# Antibody Fv variants against a Pol polyprotein sequence

The target was retrovirus-related Pol polyprotein from transposon TNT 1-94 (NPAAA clade), possibly a single domain of it.

Target sequence: MDNYPNISSYCQELKTLSDQLSNVGAPVSNQRLVLQLIAGLNENYDCVATFIQQRNPLPPFYEARSRLILEETRKAKQVTAIAIALLTPPSSPPTVPTMMPLPMDEI

Starting Fv, numbered sequentially along each chain: VH: QVQLVESGGGVVQPGRSLRLSCAASGFTLSNYGMHWVRQAPGKGLEWVAIIFLDESFKYYADSVKGRFTISRDNSKNTLHLQMNSLRAEDTAIYYCARVPPDDDDYGGHIYMDVWGQGTTVTVSS VL: QSVLTQPPSVSEAPRQRVTISCSGSSSNIGSNGVNWYQQFPGKAPKLLIYYNNKRPSGVSDRFSGSKSGTSASLAISGLQSEDEAYYYCAAEDYSKLKEVFGGGTKLTVL

The predicted pose of the binder on its target:
């Protein structure tokens, strides 16, 4: 994960490797793929990773990926909100961006 | 046999509401990601909404966000689409579709393996 | 408009072979499997090909799929009049968190 600019790129590589294994007759189960996805995450994703790992059965890869991308988006909005709050004069209430997940229809 | 059957379509005036249902048989609906996809007359397929295995995890197309709500009723094995503030451009055949679980050798690929027959929604004044 | 690009129509004589192209990008076809759906007039779409070249049970081996780079192709050999339909390509798009569709291709059997 640390060698990738974002979650999307990390997931693309993992999915590409899984597809290559399937094409040569060595398919990867969803459980194994999702566990590998989690294992490559950095500590910033520990909470979401724990949430995904506690599911029984584990979610499909596409659901786990979607959660991670949305967490990435939420963290980026939090950083922006903190920067705005620090630049806002003390007599003004902090501006807090919406903490909503990135809607799939944004695509 | 695995089957999806939509119902609840009809002819309504703009601004009114409809609730679509999708009854699943031959499988437990809550074990699958589920989509609504629509097709306007003479047009192609347009994705509308998804609900994941975690039912609180949902997404909508921009064109319906704030007006439509996807949900499921596990006790009845049904998927729903609540459509409020309907507009003429919502006129379409609405299909529910199933995303298979990743219990196969293709590692979480998204495709829609089972489609319903569709239910028609016509919004006209 | 549609994220994936397909020709609006193709036509060919009976018993011949036709290909339907589908063009995308690195975030969809380039990184993920391509699916094909068949839709007869007045009917629901039906899964025809999944993960580039796999056929579900009950789909004739006259249908085949392939993918190269950011493009995919559906080939239909031994064309029959019952093959007249719309054909949609689809692929998951990592940048958009959903399956994206082509605009559909109407196949006419002459």
């Amino acid at each position: 994960m640390d060698n990738y600019p974002n979650i999307s790129s990390y997931c693309q590589e993992l999915k590409t490797l899984s597809d290559q294994l399937s094409n040569v007759g060595a398919p990867v189960s969803n459980q194994r793929l999702v566990l590998q996805l989690i294992a490559g995450l950095n500590e910033n994703y520990d909470c979401v990773a724990t949430f995904i790992q506690q599911r029984n059965p584990l979610p499909p890869f596409y659901e786990a990926r979607s959660r991670l991308i949305l967490e990435e988006t939420r963290k980026a909005k939090q950083v922006t909100a903190i920067a705005i709050a620090l630049l806002t004069p003390p007599s003004s209430p902090p501006t807090v961006p919406t903490m909503m997940p990135l809607p799939m229809d944004e695509i | 046999q695995v089957q999806l059957v939509e119902s609840g379509g009809g002819v309504v005036q703009p601004g009114r509401s409809l609730r679509l249902s999708c009854a699943a048989s031959g499988f437990t609906l809550s074990n699958y990601g589920m989509h609504w996809v629509r097709q306007a007359p003479g047009k192609g397929l347009e994705w509308v909404a998804i609900i994941f295995l975690d039912e609180s995890f949902k997404y909508y197309a921009d064109s319906v966000k704030g007006r439509f709500t996807i949900s499921r009723d596990n006790s009845k094995n049904t998927l729903h689409l609540q459509m409020n503030s309907l507009r003429a451009e919502d006129t379409a055949i609405y299909y529910c579709a199933r995303v298979p679980p990743d219990d196969d050798d293709y590692g979480g690929h998204i495709y829609m393996d089972v489609w319903g027959q569709g239910t028609t929604v016509t919004v006209s004044s | 408009q549609s994220v994936l690009t397909q020709p609006p129509s193709v036509s060919e004589a009976p018993r011949q072979r036709v290909t339907i192209s589908c063009s995308g990008s690195s975030s969809n076809i380039g990184s993920n499997g391509v699916n094909w759906y068949q839709q007869f007039p007045g009917k629901a779409p039906k899964l025809l090909i999944y993960y580039n070249n796999k056929r579900p049970s009950g789909v004739s081996d006259r249908f085949s799929g392939s993918k190269s780079g950011t493009s995919a192709s559906l080939a239909i050999s031994g064309l029959q009049s019952e093959d007249e339909a719309y054909y949609y390509c689809a692929a998951e798009d990592y940048s958009k968190l959903k399956e994206v569709f082509g605009g559909g291709t109407k196949l006419t059997v002459l």

All structures and effects on binding described here were computed, not measured.

## 1. Heavy Phe57Ala

Heavy Phe57, in CDR-H2, lay against target helix residues Glu63, Ser66, Arg67 and Leu70. With Phe57Ala, predicted binding came out weaker than for the starting design, which remained the current lead. The variant could not be placed reliably on the target. A methyl group probably covered too little of this surface.

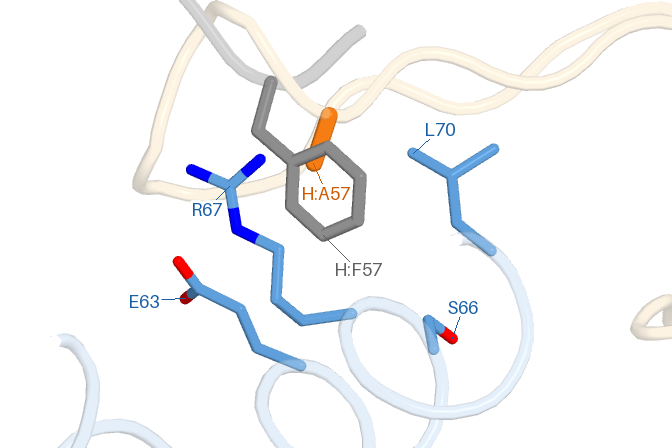
Heavy Phe57Ala near target Glu63, Ser66, Arg67 and Leu70, with the old side chain gray, the new one orange and target residues blue, as in all close-ups. Throughout, dashed lines are the polar contacts of just the one model drawn; the text follows the consensus of the predictions, so the two can differ.

## 2. Heavy Phe52Arg

Heavy Phe52, also in CDR-H2, rested on target Tyr62, Glu63 and Ser66. Binding was modelled for Phe52Arg, which hurt it. No dependable binding mode emerged. Although target Glu63 offered an opposite charge, a flexible arginine was probably a poor substitute for the flat ring.

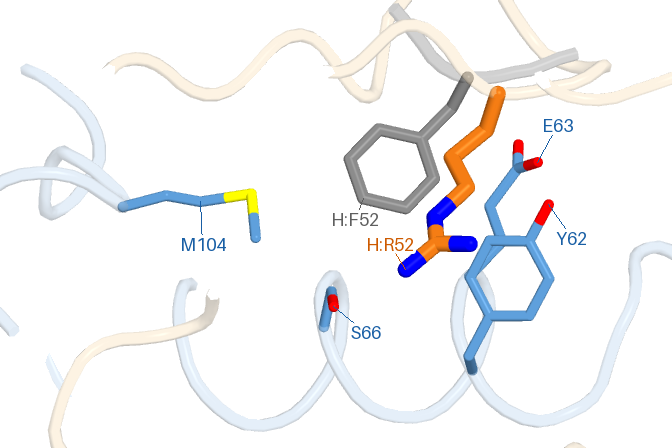
Heavy Phe52Arg, superposed on the earlier pose, with target Tyr62, Glu63, Ser66 and Met104.

## 3. Light Ser95Asp

Light Ser95, in CDR-L3, only grazed target Ser8. Ser95Asp seemed to leave predicted affinity intact and was not retained. The aspartate made no persistent target contact, suggesting a peripheral position.

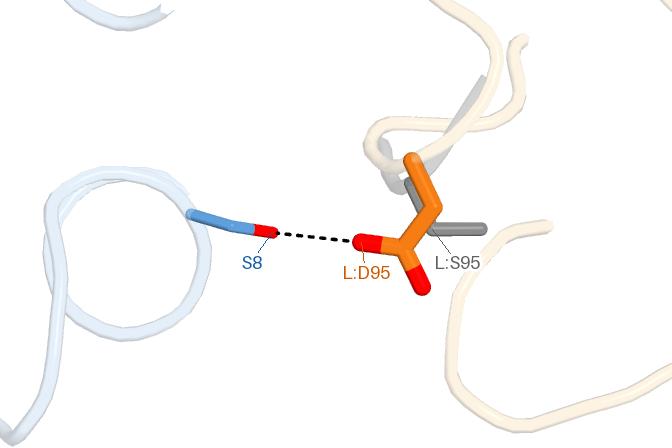
Light Ser95Asp with target Ser8.

## 4. Heavy Phe52His

This mutation again replaced the ring lying on target Tyr62, Glu63 and Ser66. With Phe52His, computed binding came out weaker than for the current lead. The orientation of the Fv was uncertain. Aromaticity alone appeared insufficient, perhaps because imidazole is smaller and more polar than a phenyl ring.

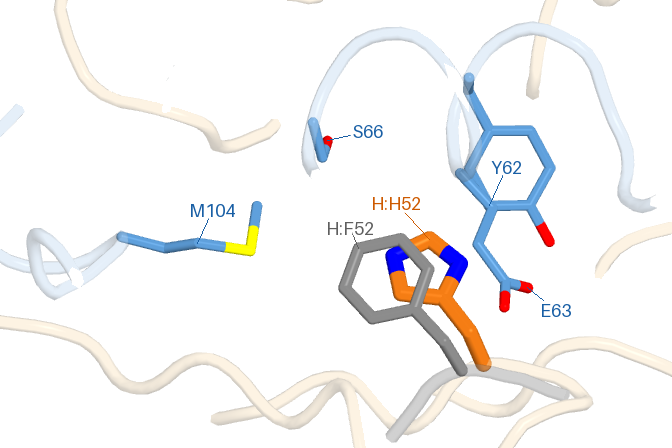
Heavy Phe52His, superposed on the earlier pose, with target Tyr62, Glu63, Ser66 and Met104.

## 5. Light Tyr94Ser

Light Tyr94, in CDR-L3, packed against target Cys11, Gln12, Lys15 and Arg65. Tyr94Ser neither helped nor hurt predicted binding and was set aside. The serine merely brushed target Ser8, Arg65 and Ile69, while heavy Phe57 and Tyr59 gained packing on target Met104 and Ile107, respectively. These gains may have offset the loss of the ring.

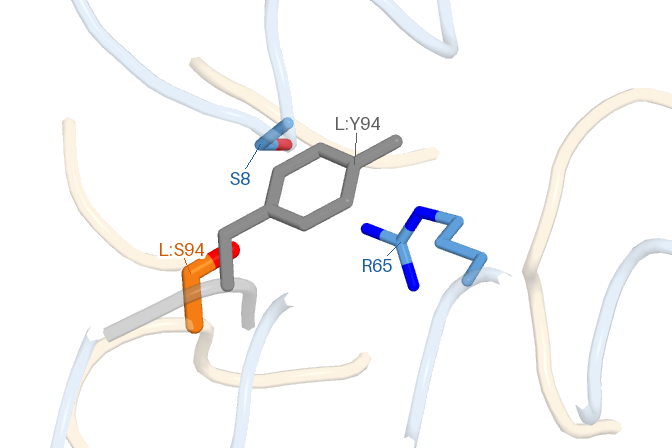
Light Tyr94Ser with target Ser8 and Arg65, the previous binder superposed on the new pose.

## 6. Heavy Asp54Val/light Ser31Arg

Heavy Asp54, in CDR-H2, formed a salt bridge with target Arg67 and a backbone hydrogen bond to Glu63. Light Ser31, in CDR-L1, hydrogen-bonded to target Gln12. Together the mutations seemed to diminish predicted affinity. No reliable complex was obtained. Valine could not keep the salt bridge, and arginine may have been repelled by target Lys15, but the two effects were not separated.

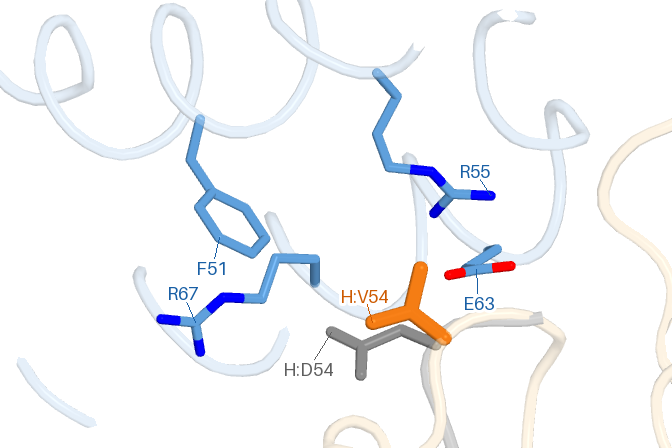
Heavy Asp54Val with target Phe51, Arg55, Glu63 and Arg67.

## 7. Heavy Phe52Pro

Proline was placed where heavy Phe52 met target Tyr62, Glu63 and Ser66. With Phe52Pro, modelled binding came out weaker than for the current lead. The docking arrangement was poorly defined. As with arginine and histidine, loss of the six-membered aromatic ring was a likely cause, and proline may also have distorted the backbone.

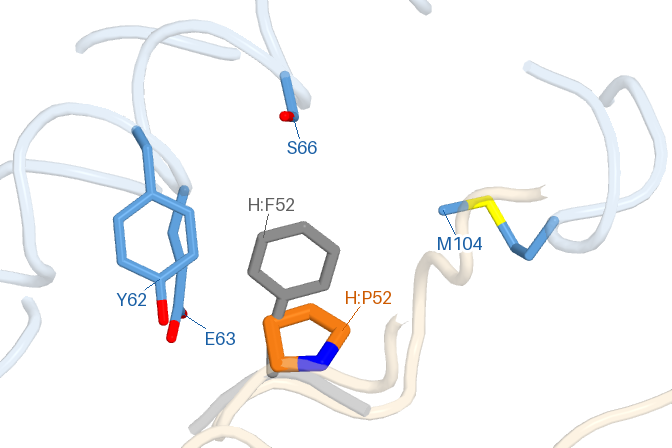
Heavy Phe52Pro with target Tyr62, Glu63, Ser66 and Met104.

## 8. Heavy Phe52Tyr/Val99Asn

Heavy Phe52 and Val99, the latter in CDR-H3, both packed on target Tyr62, with Phe52 also reaching Glu63 and Ser66. Binding was computed for the pair, which helped it, and this variant became the current lead. The pose shifted. Heavy Tyr52 kept the same partners, whereas Asn99 touched target Tyr62 only lightly. Tyrosine preserved the ring while adding a hydroxyl, plausibly suiting this partly polar surface, but neither mutation could be credited alone.

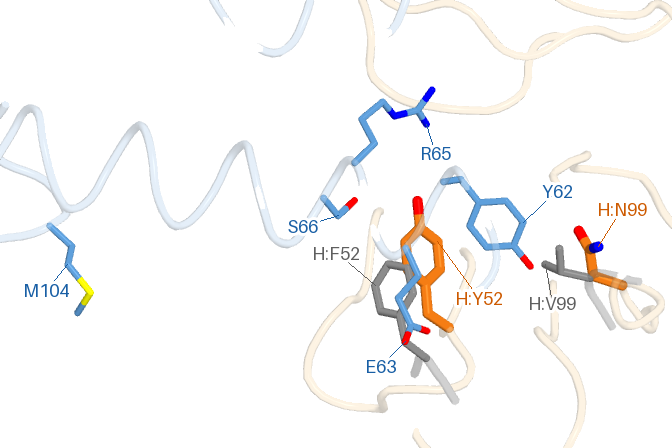
Heavy Phe52Tyr/Val99Asn with target Tyr62, Glu63, Arg65, Ser66 and Met104.

## 9. Heavy Phe57Asp

Heavy Phe57 still covered target Glu63, Ser66, Arg67 and Leu70. Phe57Asp seemed to diminish predicted affinity sharply. The Fv found no trustworthy placement. Despite the nearby target Arg67, a short carboxylate probably sat badly beside target Glu63 and Leu70, adding a charge penalty to the lost nonpolar packing.

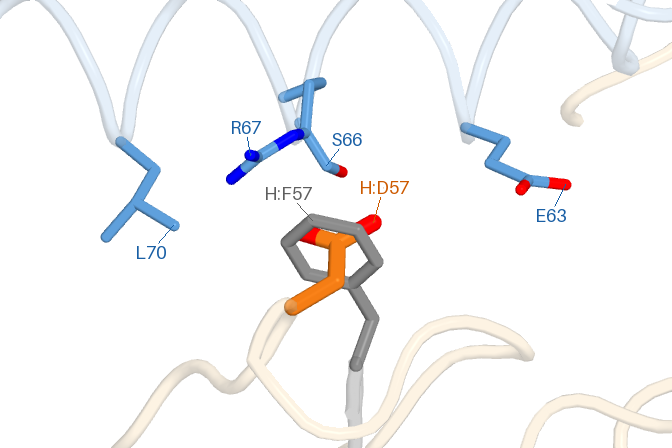
Heavy Phe57Asp with target Glu63, Ser66, Arg67 and Leu70.

## 10. Heavy Gly107Arg

Heavy Gly107, in CDR-H3, made marginal contact with target Lys15 and Asn30. With Gly107Arg, predicted binding came out about equal to that of the current lead, so glycine was kept. In a shifted pose, the arginine made a backbone hydrogen bond to target Lys15 and packed on Asn30 and Leu33. The cost of ordering a long side chain may have cancelled these additions.

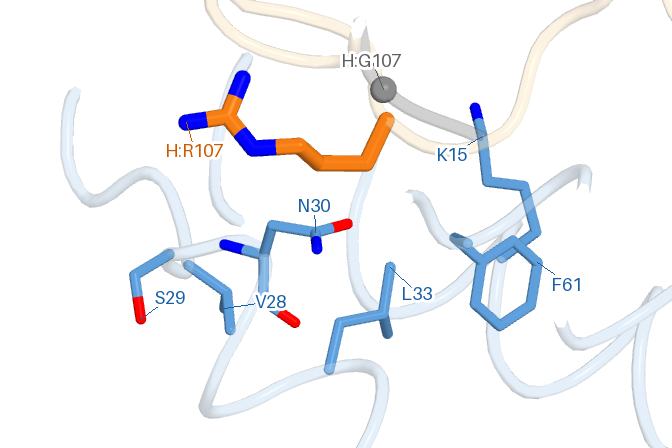
Heavy Gly107Arg with target Lys15, Val28, Ser29, Asn30, Leu33 and Phe61, the previous binder superposed on the new pose.

## 11. Heavy Phe57Leu/light Asn32Asp

Heavy Phe57 spanned target Glu63, Ser66, Arg67 and Leu70, while light Asn32, in CDR-L1, scarcely reached target Lys15. The combination helped modelled binding and became the current lead.

Heavy Leu57 stayed against target Arg67 and Leu70, and light Asp32 packed on target Lys15 and formed a salt bridge with it. Elsewhere, heavy Ile50 gained packing and heavy Pro100 a backbone hydrogen bond with target Tyr62, and the backbones of heavy Gly107 and target Val28 became hydrogen-bonded. Leucine apparently supplied the nonpolar bulk that alanine and aspartate lacked. The new charge pair was a plausible source of the gain, although it was not tested alone.

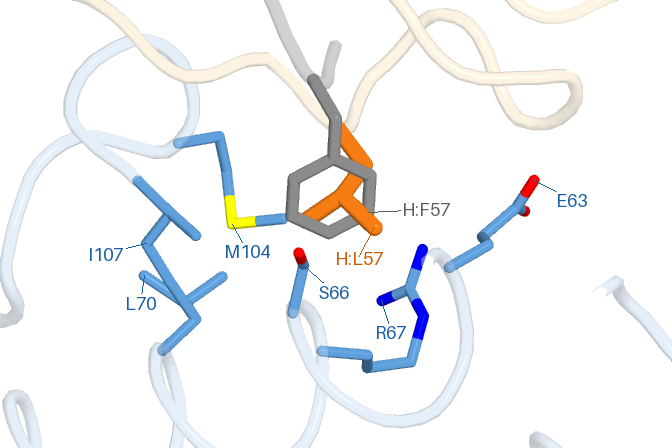
Heavy Phe57Leu with target Glu63, Ser66, Arg67, Leu70, Met104 and Ile107.

## 12. Heavy Pro100Ala/light Leu97Arg

Heavy Pro100, in CDR-H3, made a backbone hydrogen bond to target Tyr62, and light Leu97, in CDR-L3, packed on target Ile69. The pair seemed to diminish computed affinity and was discarded.

Heavy Ala100 barely reached target Tyr62, and light Arg97 lay against target Ser8 instead of Ile69. Heavy Ile50 and Asn99 lost packing on target Tyr62, although Asn99 gained a hydrogen bond to it and heavy Leu57 picked up target Glu63. A looser CDR-H3, the lost hydrophobic contact, or both could have been responsible.

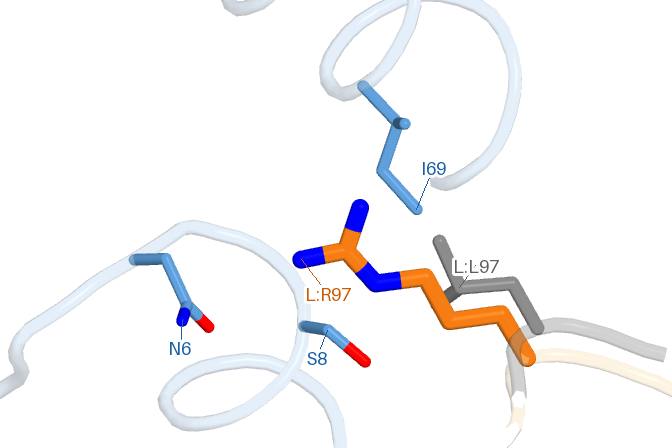
Light Leu97Arg with target Asn6, Ser8 and Ile69.

## 13. Heavy Asp103Tyr

Heavy Asp103, in CDR-H3, had no lasting target contact. With Asp103Tyr, predicted binding came out level with the current lead, which was unchanged. The tyrosine packed on target Pro57. Heavy Asp104 gained a backbone-to-backbone hydrogen bond with target Asn30 and heavy Asp105 packed on target Pro27, but heavy Asp102 lost contact with Asn30. The loop appeared to trade contacts without net benefit.

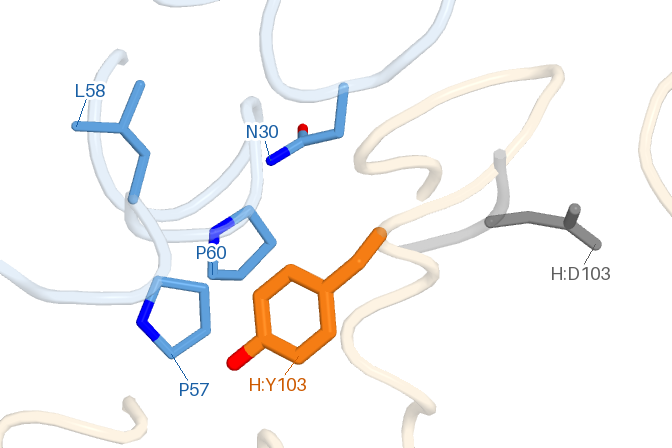
Heavy Asp103Tyr with target Asn30, Pro57, Leu58 and Pro60, the previous binder superposed on the new pose.

## 14. Heavy Leu57Ala/light Asp32Leu

Heavy Leu57 packed on target Arg67 and Leu70, and light Asp32 was salt-bridged to target Lys15. Binding was modelled for the double mutation, which hurt it severely. No credible binding geometry was found. The variant gave up both nonpolar bulk and a charge pair. The first loss echoed variant 1, but the share of each was unresolved.

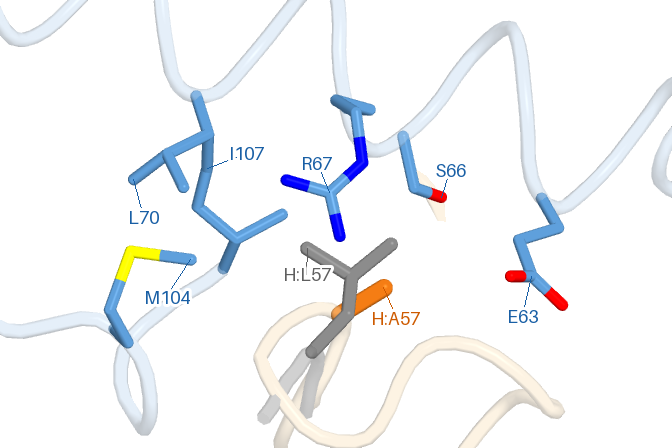
Heavy Leu57Ala, superposed on the earlier pose, with target Glu63, Ser66, Arg67, Leu70, Met104 and Ile107.

## 15. Heavy Ile110Val

Heavy Ile110, in CDR-H3, packed on target Tyr62. Ile110Val seemed to enhance predicted affinity, and the variant became the current lead. Valine kept that contact, and light Glu92 gained packing on target Arg65. Removing one carbon while preserving a branched nonpolar side chain may have let the surfaces settle closer.

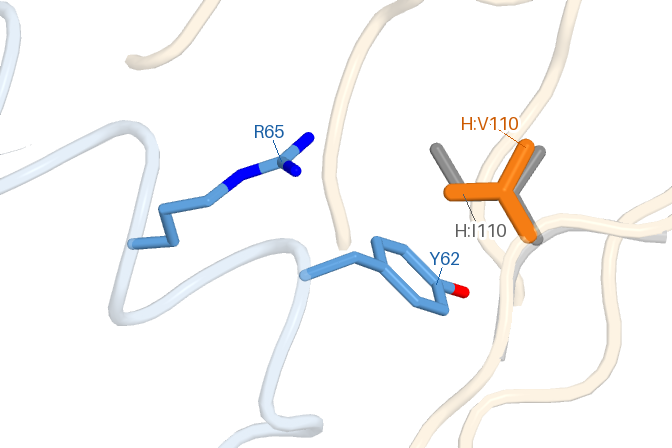
Heavy Ile110Val with target Tyr62 and Arg65.

## 16. Heavy Asp103Tyr

Heavy Asp103, still without a stable target contact, was mutated again, now alongside heavy Val110. With Asp103Tyr, computed binding came out far weaker than for the current lead.

The tyrosine packed on target Asn30 and Pro60 and made a backbone-to-backbone hydrogen bond with Asn30. Heavy Tyr59 gained a hydrogen bond to the target Ser66 backbone, and light Tyr51 packed on target Asp19. However, heavy Ile50 and Pro100 lost their contacts with target Tyr62, and heavy Gly107 its bond to target Val28. The ring may have pulled CDR-H3 away from more valuable partners. The contrast with variant 13 suggested that its effect depended on the rest of the loop.

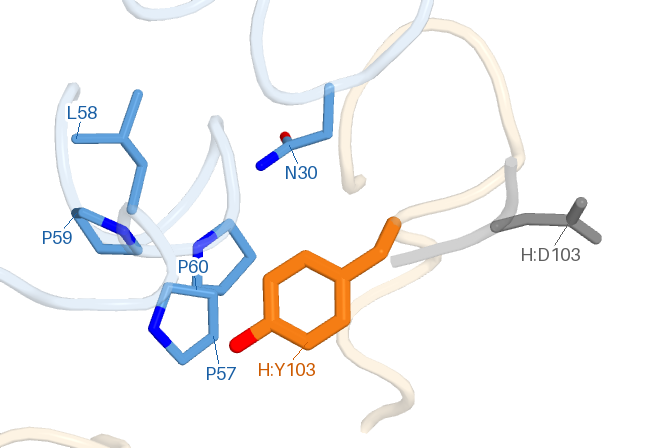
Heavy Asp103Tyr with target Asn30, Pro57, Leu58, Pro59 and Pro60.

## 17. Heavy Tyr59Asp

Heavy Tyr59, in CDR-H2, packed on the target's C-terminal Ile107. Binding was computed for Tyr59Asp, which helped it, and the mutation was kept. The aspartate hydrogen-bonded to target Ser66. A short polar link to the helix may have been worth more than packing against a probably mobile chain end.

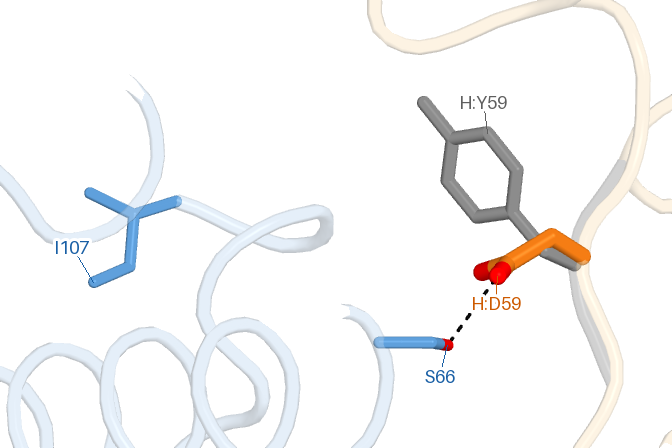
Heavy Tyr59Asp with target Ser66 and Ile107.

## Final design

Variant 17 was the best overall, carrying heavy Phe52Tyr/Phe57Leu/Tyr59Asp/Val99Asn/Ile110Val and light Asn32Asp. It was predicted to bind far better than the starting design, with a confidently modelled interface.

Final sequence: VH: QVQLVESGGGVVQPGRSLRLSCAASGFTLSNYGMHWVRQAPGKGLEWVAIIYLDESLKDYADSVKGRFTISRDNSKNTLHLQMNSLRAEDTAIYYCARNPPDDDDYGGHVYMDVWGQGTTVTVSS VL: QSVLTQPPSVSEAPRQRVTISCSGSSSNIGSDGVNWYQQFPGKAPKLLIYYNNKRPSGVSDRFSGSKSGTSASLAISGLQSEDEAYYYCAAEDYSKLKEVFGGGTKLTVL

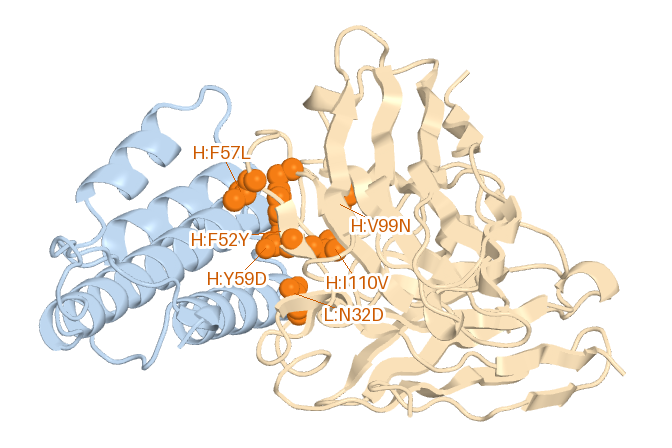
The final complex, with the target pale blue, the binder pale orange and side chains that differ from the start as orange spheres.

## What the predictions favored

The interface centered on target Tyr62, which was packed against by heavy Ile50, Tyr52, Asn99 and Val110 and held by backbone hydrogen bonds from heavy Gly33 and CDR-H3. The predictions favored a six-membered aromatic ring at heavy 52 and valine over isoleucine at heavy 110. Further along the same target helix, they favored a sizeable nonpolar residue at heavy 57 against Arg67 and Leu70, and aspartate at heavy 59 for Ser66.

The target's basic residues were met by acids: Arg67 by heavy Asp54, Lys15 by light Asp32 and Arg65 by light Glu92. Light Ser31 hydrogen-bonded to target Gln12 and Thr16, and light Tyr51, Asn52 and Lys67 engaged target Asp19. None of these pairings was tested in isolation. Light 94 and 95 and heavy 107 tolerated the substitutions tried.

The predictions disfavored arginine, histidine or proline at heavy 52, alanine or aspartate at heavy 57, and double mutations that removed a salt bridge. They also argued against adding peripheral bulk, such as heavy Tyr103, when it came at the expense of the contacts around target Tyr62.